The target is a GCN5 family acetyltransferase from an unclassified Marinomonas.

Target sequence: MKEVKEGKAFLESKRLKLRQWQESDLVAFAKLNSDPKVMKFFPNPLGREQSDKLAERLKANISENAYGLWALELLESNTFIGFVGLNKVEVGTGIPDAPMVEIGWRLDASHWGKGYAPEAAKLALDYAFRELKLDEVYSFTSLLNEPSQRVMQKIGMQNTNQDFDHGMLEEGHRLRRHCLYRISSDDWLLTK

Starting nanobody, numbered sequentially along the chain: QVQLVESGGGLVQAGGSLRLSCAASGYIDGILQMGWYRQAPGKERELVAGIFLRSGSTYYADSVKGRFTISRDNAKNTVYLQMNSLKPEDTAVYYCAAAEGGVFFLYYWGQGTQVTVSS

Here is the predicted structure of the unmutated complex.
Amino acid sequence: MKEVKEGKAFLESKRLKLRQWQESDLVAFAKLNSDPKVMKFFPNPLGREQSDKLAERLKANISENAYGLWALELLESNTFIGFVGLNKVEVGTGIPDAPMVEIGWRLDASHWGKGYAPEAAKLALDYAFRELKLDEVYSFTSLLNEPSQRVMQKIGMQNTNQDFDHGMLEEGHRLRRHCLYRISSDDWLLTK
Amino acid sequence: QVQLVESGGGLVQAGGSLRLSCAASGYIDGILQMGWYRQAPGKERELVAGIFLRSGSTYYADSVKGRFTISRDNAKNTVYLQMNSLKPEDTAVYYCAAAEGGVFFLYYWGQGTQVTVSS
């Protein structure tokens, strides 16, 4: 384990910090949420107010649960570059094996291709298994989202072969069909 | 934030009807859909019905198809669940939910309203 996280406000790797949201993140977050390249695999880009309200919700979730979708900061420049983290998934969305904890990410396009998402995701997984003592973590995305599937594979997750239709999307929506990946605590700890 | 206020729950005999209401207030421009979920004692929360706010398309759990109808007031962000031919198996706390389009797994939940169907 890279760092003892009990009572900690953040997780840290060589290049990255996962931390609580702050007001200075909002402009950059709104920019990435309005970027069609970033939002290609989400229903719609977000406007500024919607983006700010999302950050406010993600901040509250971390405060309430001691985990969540953390703000992702590049240490070299103290630059906010997106979010990575864990989220509780409730039943009723058509997602197999819910309720569960998922791992997810969204990074600004100018920071893609540098291994940041896998690096940050591994911090979140280690926290999930060592600090939260979860038995397993899932991730899901549109079948069309091959880049995120590659990140899931790089962090050691395996495709469950339980493709599903996401209940938040209408029948016929281009993104409706999703894949489901999973990693167990045993599998994660064996790689350490 | 979005706030959801449910009303219309209560005690009803099998075969009867109830109509649930859910009024959404606050920042609602990013909400893709609203719906109803329920949780019976000792069971997990399950989907009952949903409506997509832009298209008006609806969907239902198999257990309620033909008996329940979800609808929306076009003039405001209020959804209704008309529950007909109620069965004891429909006894549960019913939650209004609103789904934000920016993150697929973020829901806003109401406090819930009890529906009890006596045999």
């Amino acid at each position: 384990m890279k760092e003892v996280k009990e009572g900690k406000a953040f997780l840290e790797s060589k290049r990255l910090k996962l931390r609580q949201w702050q007001e200075s993140d909002l402009v950059a977050f709104a920019k990435l949420n309005s970027d069609p390249k970033v939002m290609k695999f989400f229903p719609n880009p977000l406007g500024r107010e919607q983006s700010d309200k999302l950050a406010e919700r993600l901040k509250a979730n971390i405060s309430e649960n001691a985990y969540g979708l953390w703000a992702l900061e590049l240490l070299e420049s103290n630059t906010f570059i997106g979010f990575v983290g864990l989220n509780k998934v409730e039943v009723g969305t058509g997602i197999p094996d819910a309720p569960m904890v998922e791992i997810g990410w969204r990074l600004d396009a100018s920071h893609w291709g540098k291994g940041y998402a896998p690096e940050a995701a591994k911090l979140a997984l280690d926290y999930a298994f060592r600090e939260l003592k979860l038995d397993e973590v899932y991730s899901f995305t549109s079948l069309l989202n091959e880049p995120s599937q590659r990140v899931m594979q790089k962090i050691g997750m395996q495709n469950t072969n339980q493709d599903f239709d996401h209940g938040m999307l209408e029948e016929g929506h281009r993104l409706r069909r999703h894949c489901l990946y999973r990693i167990s605590s045993d599998d994660w700890l064996l790689t350490k | 934030q979005v706030q959801l206020v449910e009303s219309g729950g209560g005690l009803v005999q099998a075969g009867g009807s109830l109509r649930l209401s859910c009024a959404a207030s606050g920042y609602i421009d990013g909400i893709l859909q609203m719906g109803w979920y329920r949780q019976a004692p000792g069971k997990e929360r399950e989907l009952v019905a949903g409506i997509f706010l832009r298209s008006g398309s609806t969907y239902y759990a198999d257990s309620v198809k033909g008996r329940f109808t979800i609808s929306r007031d076009n003039a405001k962000n209020t959804v209704y669940l008309q529950m007909n031919s109620l069965k004891p198996e429909d006894t549960a706390v019913y939650y209004c939910a609103a789904a934000e389009g920016g993150v697929f797994f973020l829901y806003y939940w109401g406090q819930g309203t009890q529906v009890t169907v006596s045999s």

Every structure and outcome here comes from a prediction model, and none was measured.

## Variant 1

What do E100D and L106D do to the starting nanobody's affinity? Predicted affinity stays about the same, so the starting design remains the baseline.

In CDR3, L106 packs against target R57 and L58. D106 gives up L58 but forms a salt bridge with R57 and a hydrogen bond to target N87. Binder position 100 only grazes the target either way. Framework contacts with target G92 and E90 disappear, perhaps offsetting the polar gains.

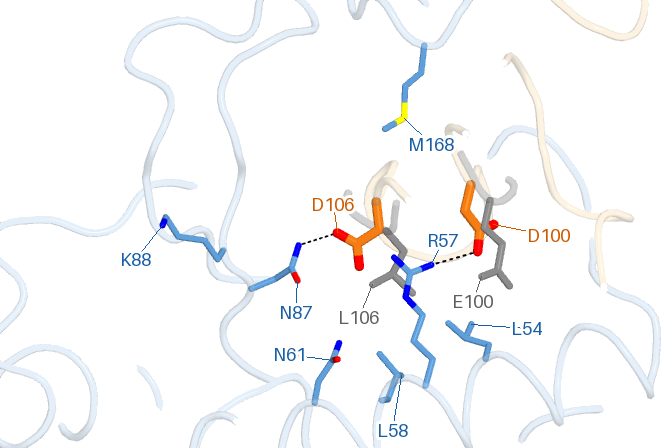
L106D and E100D near target R57, L58 and N87, with old side chains gray, new ones orange and target residues blue. Each close-up shows one of several predicted models, with close polar atoms joined by dashes; the text follows the consensus of the predictions, so the two can differ.

## Variant 2

Do Q33N, F52Y, R54E and L106I leave binding unchanged? Yes, roughly, in the prediction, and the baseline stays.

In CDR2, Y52 still packs on target L169 and E170 and adds hydrogen bonds to that loop's backbone. CDR1 residue 33 moves its hydrogen bond from target G167 to M168, while binder position 54 makes no lasting contact. I106 only brushes target R57, and binder Y107 loses its hydrogen bond there. Gains and losses may cancel.

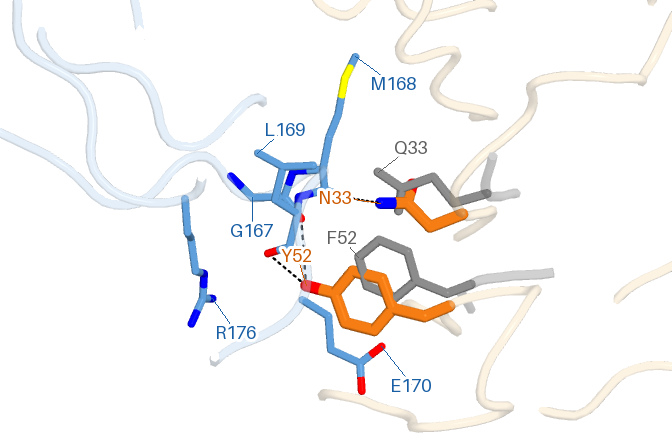
F52Y and Q33N beside target G167, M168, L169 and E170.

## Variant 3

What happens to binding with F52V and A99S? It is predicted to fall, and neither change is kept.

In the baseline, F52 covers target M168, L169 and E170, and CDR3's A99 also meets M168. The variant cannot be placed reliably, so its contacts are unknown. Valine's shorter reach and serine's polarity could each weaken the packing on this loop.

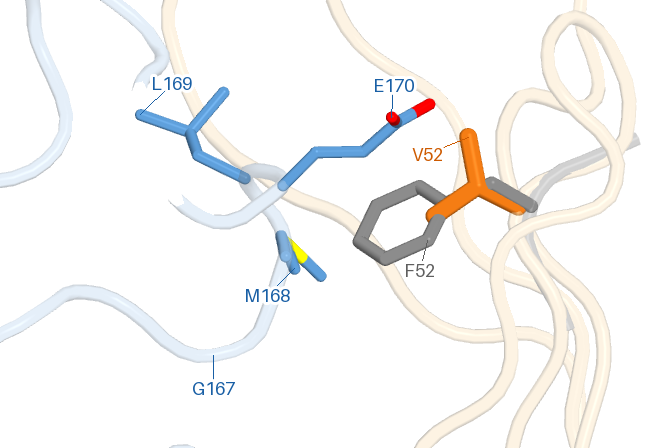
F52V laid onto the earlier design's pose, beside target G167 through E170.

## Variant 4

Can I make Y27H, G101V, F105I and L106K without losing binding? No, predicted binding drops sharply, and the baseline stands.

No dependable pose emerges. The changes replace CDR1's Y27, which lies against target E49, Q50 and K53, and put a positive lysine where leucine met target R57. Charge repulsion is plausible, but the changes at lightly contacting binder G101 and F105 could also contribute.

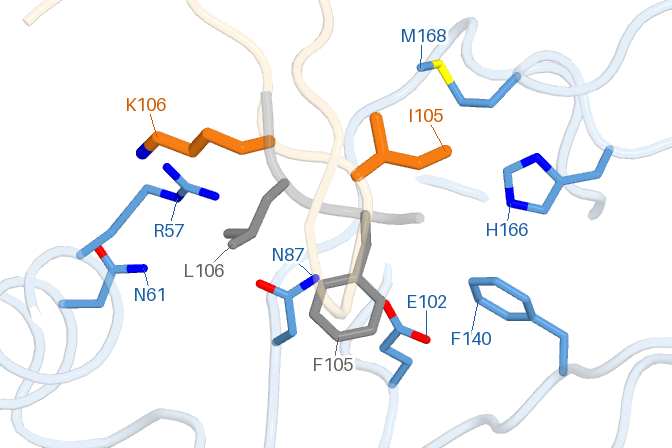
F105I and L106K with target R57, N87, E102 and F140.

## Variant 5

Does binding survive F52Y, E100D, G102S and F104L intact? Yes, it is predicted to improve, and this variant becomes the baseline.

Y52 hydrogen-bonds to the backbone of target G167. In CDR3, S102 keeps glycine's backbone hydrogen bond to target R106 and adds packing on target L46. L104 lets go of target F42, retains the neighboring hydrophobic contacts and gains a backbone hydrogen bond to target H166. D100 hardly touches the target. F52Y and E100D each appeared earlier without a net gain, which hints at the other changes but isolates neither.

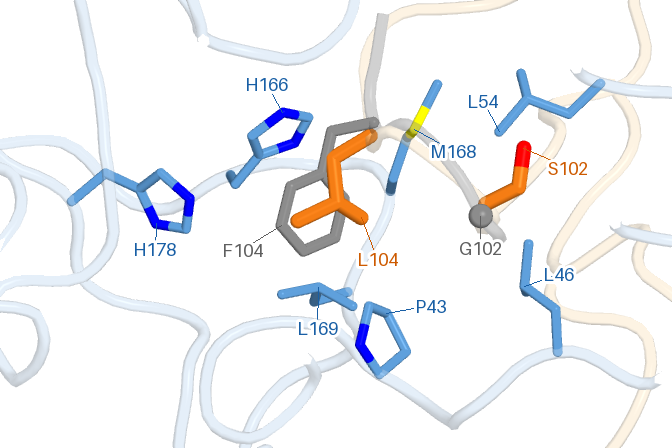
F104L and G102S among target P43, L46, H166, M168 and L169.

## Variant 6

Do G101Y, F105N and L106K reduce binding? Yes, the model predicts weaker binding, so none is carried forward.

Y101 packs on target P43. N105 trades phenylalanine's packing on target L69, N87 and E102 for hydrogen bonds to target E102 and H166 and contact with F140. K106 leaves target R57. The pose shifts, and binder L104 loses its P43 contact and its hydrogen bond to H166, so the new contacts may come at the expense of the loop's fit.

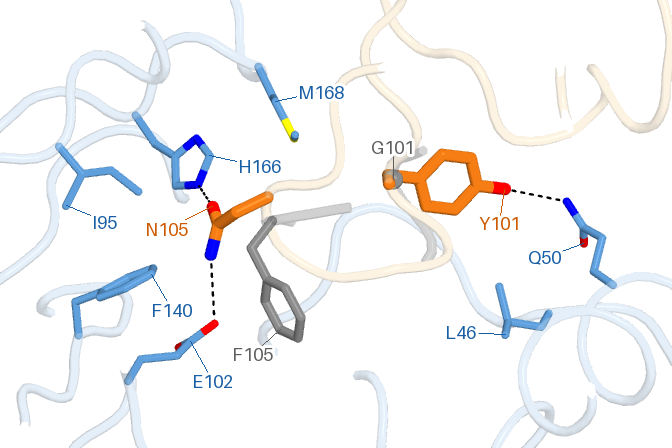
F105N and G101Y with target E102, F140 and H166.

## Variant 7

What do S102Y, L104S and Y108F do to affinity? They lower predicted affinity greatly, and all are discarded.

The model finds no convincing placement. Serine at binder position 104 would remove much of the hydrophobic surface facing target P43, M168 and L169. Y102 adds bulk near target L46, and F108 removes a hydroxyl near target R57. Any of these could matter.

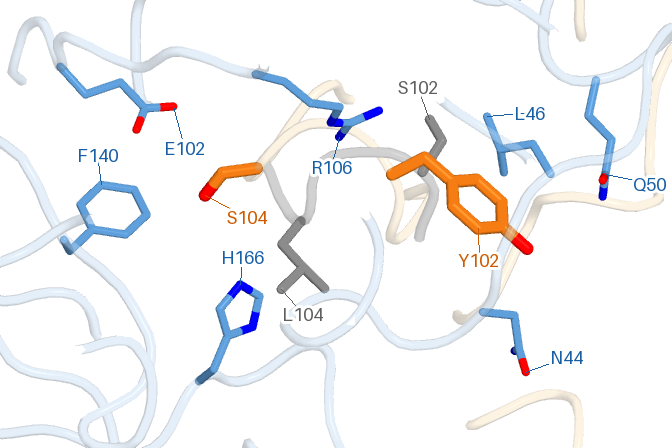
L104S and S102Y with target L46, R106 and H166.

## Variant 8

Do Q33N and S102R leave binding unchanged? No, computed binding goes up, making this the new baseline.

R102 stretches along target L46, Q50 and L54, hydrogen-bonds to the Q50 backbone and preserves the backbone bond to target R106. Its long chain seems to suit this surface despite the like charge of nearby target R57. Binder D29 now engages Q50 too. N33 loses the hydrogen bond to target G167, so arginine looks the likelier contributor, though it is not tested alone.

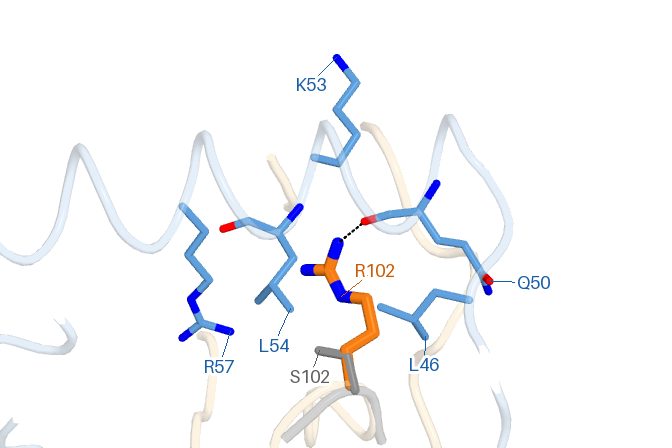
S102R alongside target L46, Q50, K53, L54 and R57.

## Variant 9

What happens to binding with D29E, R102V, Y107F and Y108F? It is expected to fall steeply, so the baseline holds.

V102 still meets target L46 and L54 but no longer reaches Q50. In CDR1, E29 barely meets Q50, and Y27 loses its hydrogen bond there. F107 keeps its packing but loses the backbone hydrogen bond to target R57, while F108 still rests on R57. The loosened hold on this target helix probably contributes.

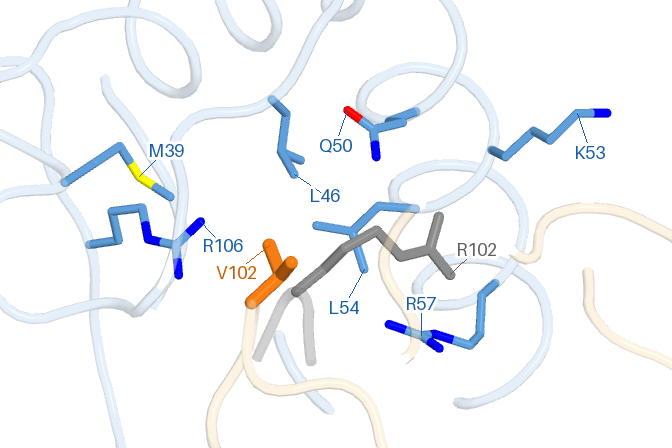
R102V near target L46, Q50 and L54.

## Variant 10

Can I make D29V, D100A and Y108M without losing binding? No, a large loss is predicted, and the changes are dropped.

In the baseline, D29 hydrogen-bonds to target Q50, D100 now forms a salt bridge with target R57, and Y108 packs on that arginine. The variant has no reliable pose, but valine and alanine cannot supply those polar interactions, and methionine lacks the flat ring.

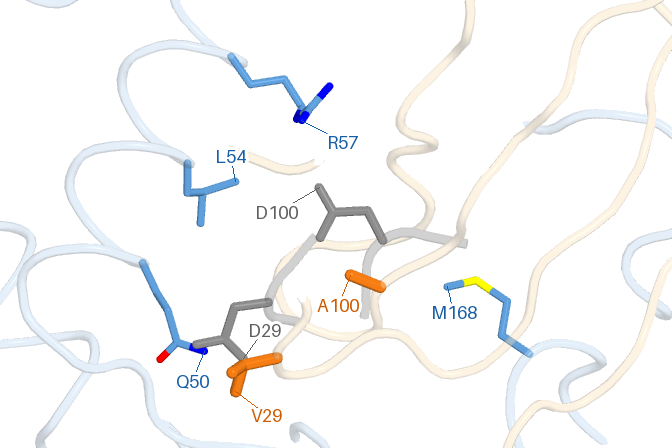
D100A and D29V with target Q50, L54 and R57.

## Variant 11

Does binding survive F105Y and Y108G intact? No, it is predicted to weaken greatly, and the baseline stays.

Y105 keeps packing on target L69 and E102 and makes a backbone hydrogen bond to N87, but loses target F140. G108 has no side chain to lay against target R57. Binder Y27 and D29 also lose hydrogen bonds to target Q50, suggesting that the disturbance spreads beyond CDR3.

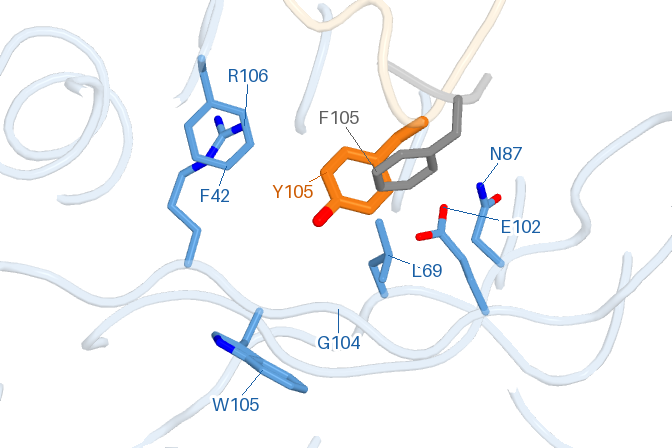
F105Y among target L69, N87 and E102.

## Variant 12

Do R102M and F105H reduce binding? Yes, modelled binding falls, and neither is retained.

M102 packs on the same target residues as arginine and removes the like charge near target R57, but the hydrogen bond to target Q50 goes, as do those from binder Y27 and D29. H105 hydrogen-bonds to target N87 and E102 while losing L69. These polar gains apparently fail to repay the losses.

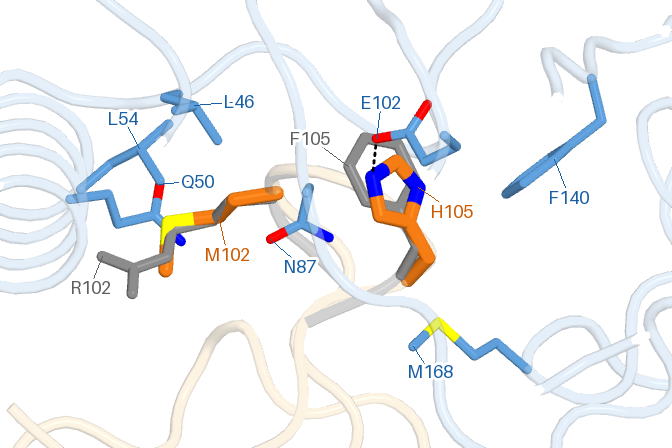
R102M and F105H with target L46, Q50, L54, N87 and E102.

## Variant 13

What do S55Y and L106I do to affinity? Predicted affinity drops a long way, leaving the baseline in place.

No trustworthy pose is found. CDR2's small S55 hydrogen-bonds to target E170, and tyrosine may be too large to do so. L106I, beside target R57, appeared in a neutral variant earlier, which casts suspicion on S55Y, although the surrounding sequence now differs.

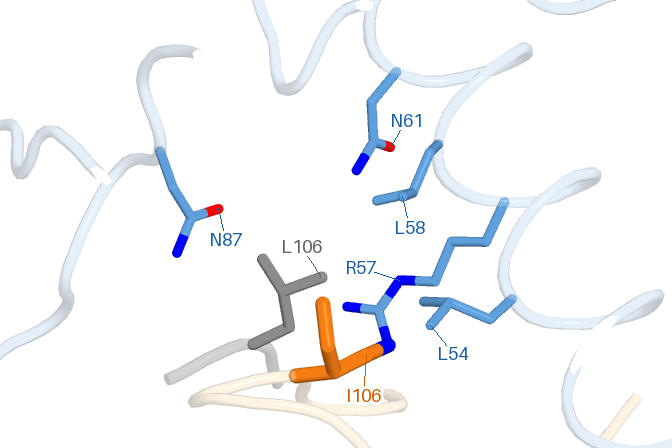
L106I near target L54, R57 and L58.

## Variant 14

Do D29T, G30K and Y107M leave binding unchanged? No, predicted binding is much weaker, and none is adopted.

T29 loses hold of target Q50, which K30, like glycine, only grazes. M107 keeps target M168 but loses T93 and the backbone hydrogen bond to R57. Binder D100's salt bridge with R57 also breaks. Weakening the contacts at Q50 and R57 together is a plausible cause.

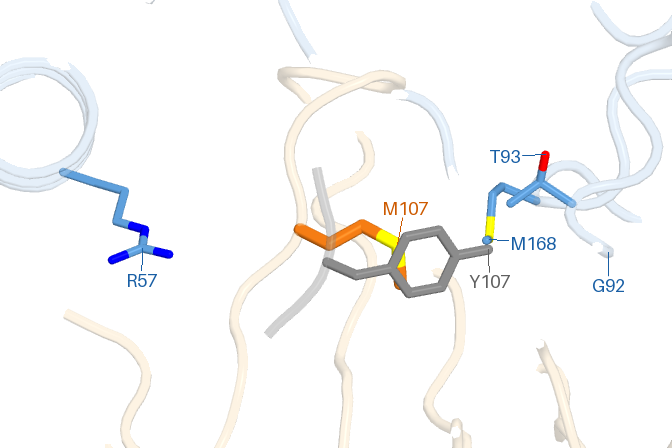
Y107M near target R57, T93 and M168.

## Variant 15

What happens to binding with A99W, L104Y and L106E? It likely goes down, by the model's estimate, so the baseline remains.

W99 spreads over target H166, M168 and L169, and E106 adds a salt bridge with target R57 and a hydrogen bond to N61. Y104 reaches target F42 and H178 but gives up M168, L169 and the backbone bond to H166. CDR1's hold on target Q50 also slackens. The larger residues may displace contacts worth more than those they add.

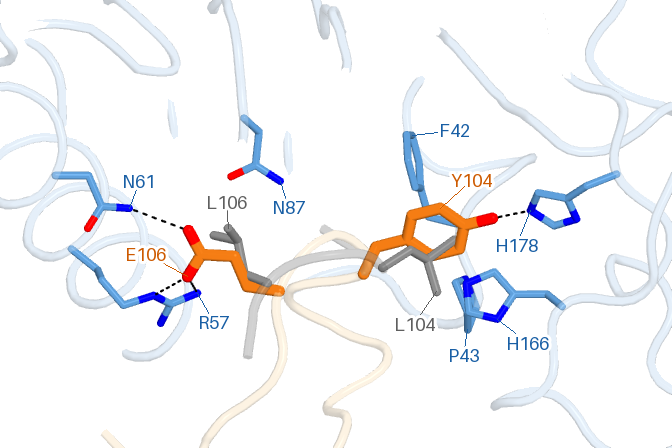
L104Y and L106E with target F42, P43, R57, N61 and H178.

## Variant 16

Can I make I28T, A99G and V103Y without losing binding? Yes, binding is predicted to improve, and this becomes the baseline.

V103 touches target L54, whereas Y103 packs on target L69, F83 and E102 and hydrogen-bonds to E102. A ring with a polar tip suits that mixed surface. Binder F105 trades its packing on N87 and E102 for target H166. G99 barely meets target M168, and CDR1 position 28 makes no stable contact before or after. Tyrosine is the likeliest source of the gain, though it is not isolated.

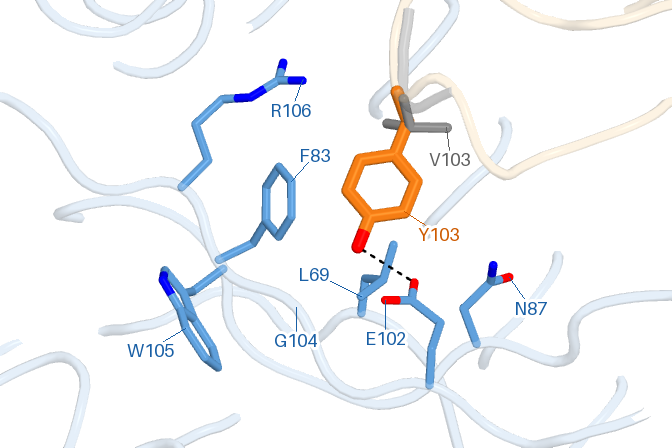
V103Y among target L69, F83 and E102.

## What the predictions favor

Variant 16 is the best design overall, with a confidently modelled interface and far better predicted binding than the start. It carries I28T, Q33N, F52Y, A99G, E100D, G102R, V103Y and F104L.

Final sequence: QVQLVESGGGLVQAGGSLRLSCAASGYTDGILNMGWYRQAPGKERELVAGIYLRSGSTYYADSVKGRFTISRDNAKNTVYLQMNSLKPEDTAVYYCAAGDGRYLFLYYWGQGTQVTVSS

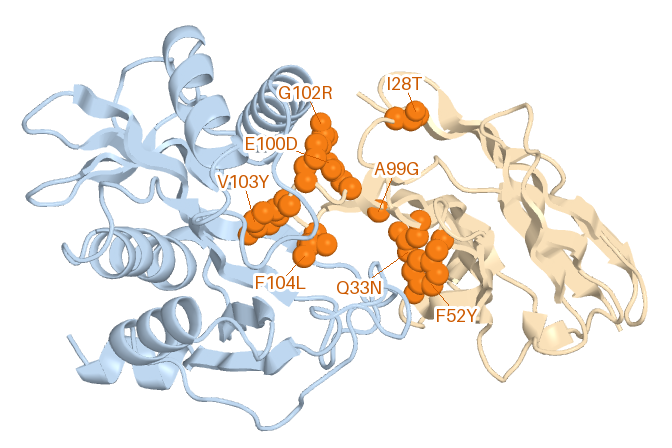
The final complex, with the target pale blue, the binder pale orange and side chains that differ from the start as orange spheres.

The predictions favor a CDR3 that carries most of the interface: a long, hydrogen-bonding R102 along the target's Q50 helix, an aromatic Y103 reaching target L69, F83 and E102, and hydrophobic L104 and F105 near target H166. Around target R57, they favor acidic D100, with L106, Y107 and Y108 retained. In the other binder loops, Y27 and a short, acidic D29 hold target Q50, while aromatic Y52 and small S55 meet the target loop from G167 to E170.

They disfavor variants that shrink binder residue 52, put serine at 104 or lysine at 106, or replace D29, F105, Y107 or Y108. These changes all come in combinations, so individual blame is uncertain. Above all, the predictions argue against adding a salt bridge or hydrogen bond at the cost of the existing hold on target Q50, R57 or H166.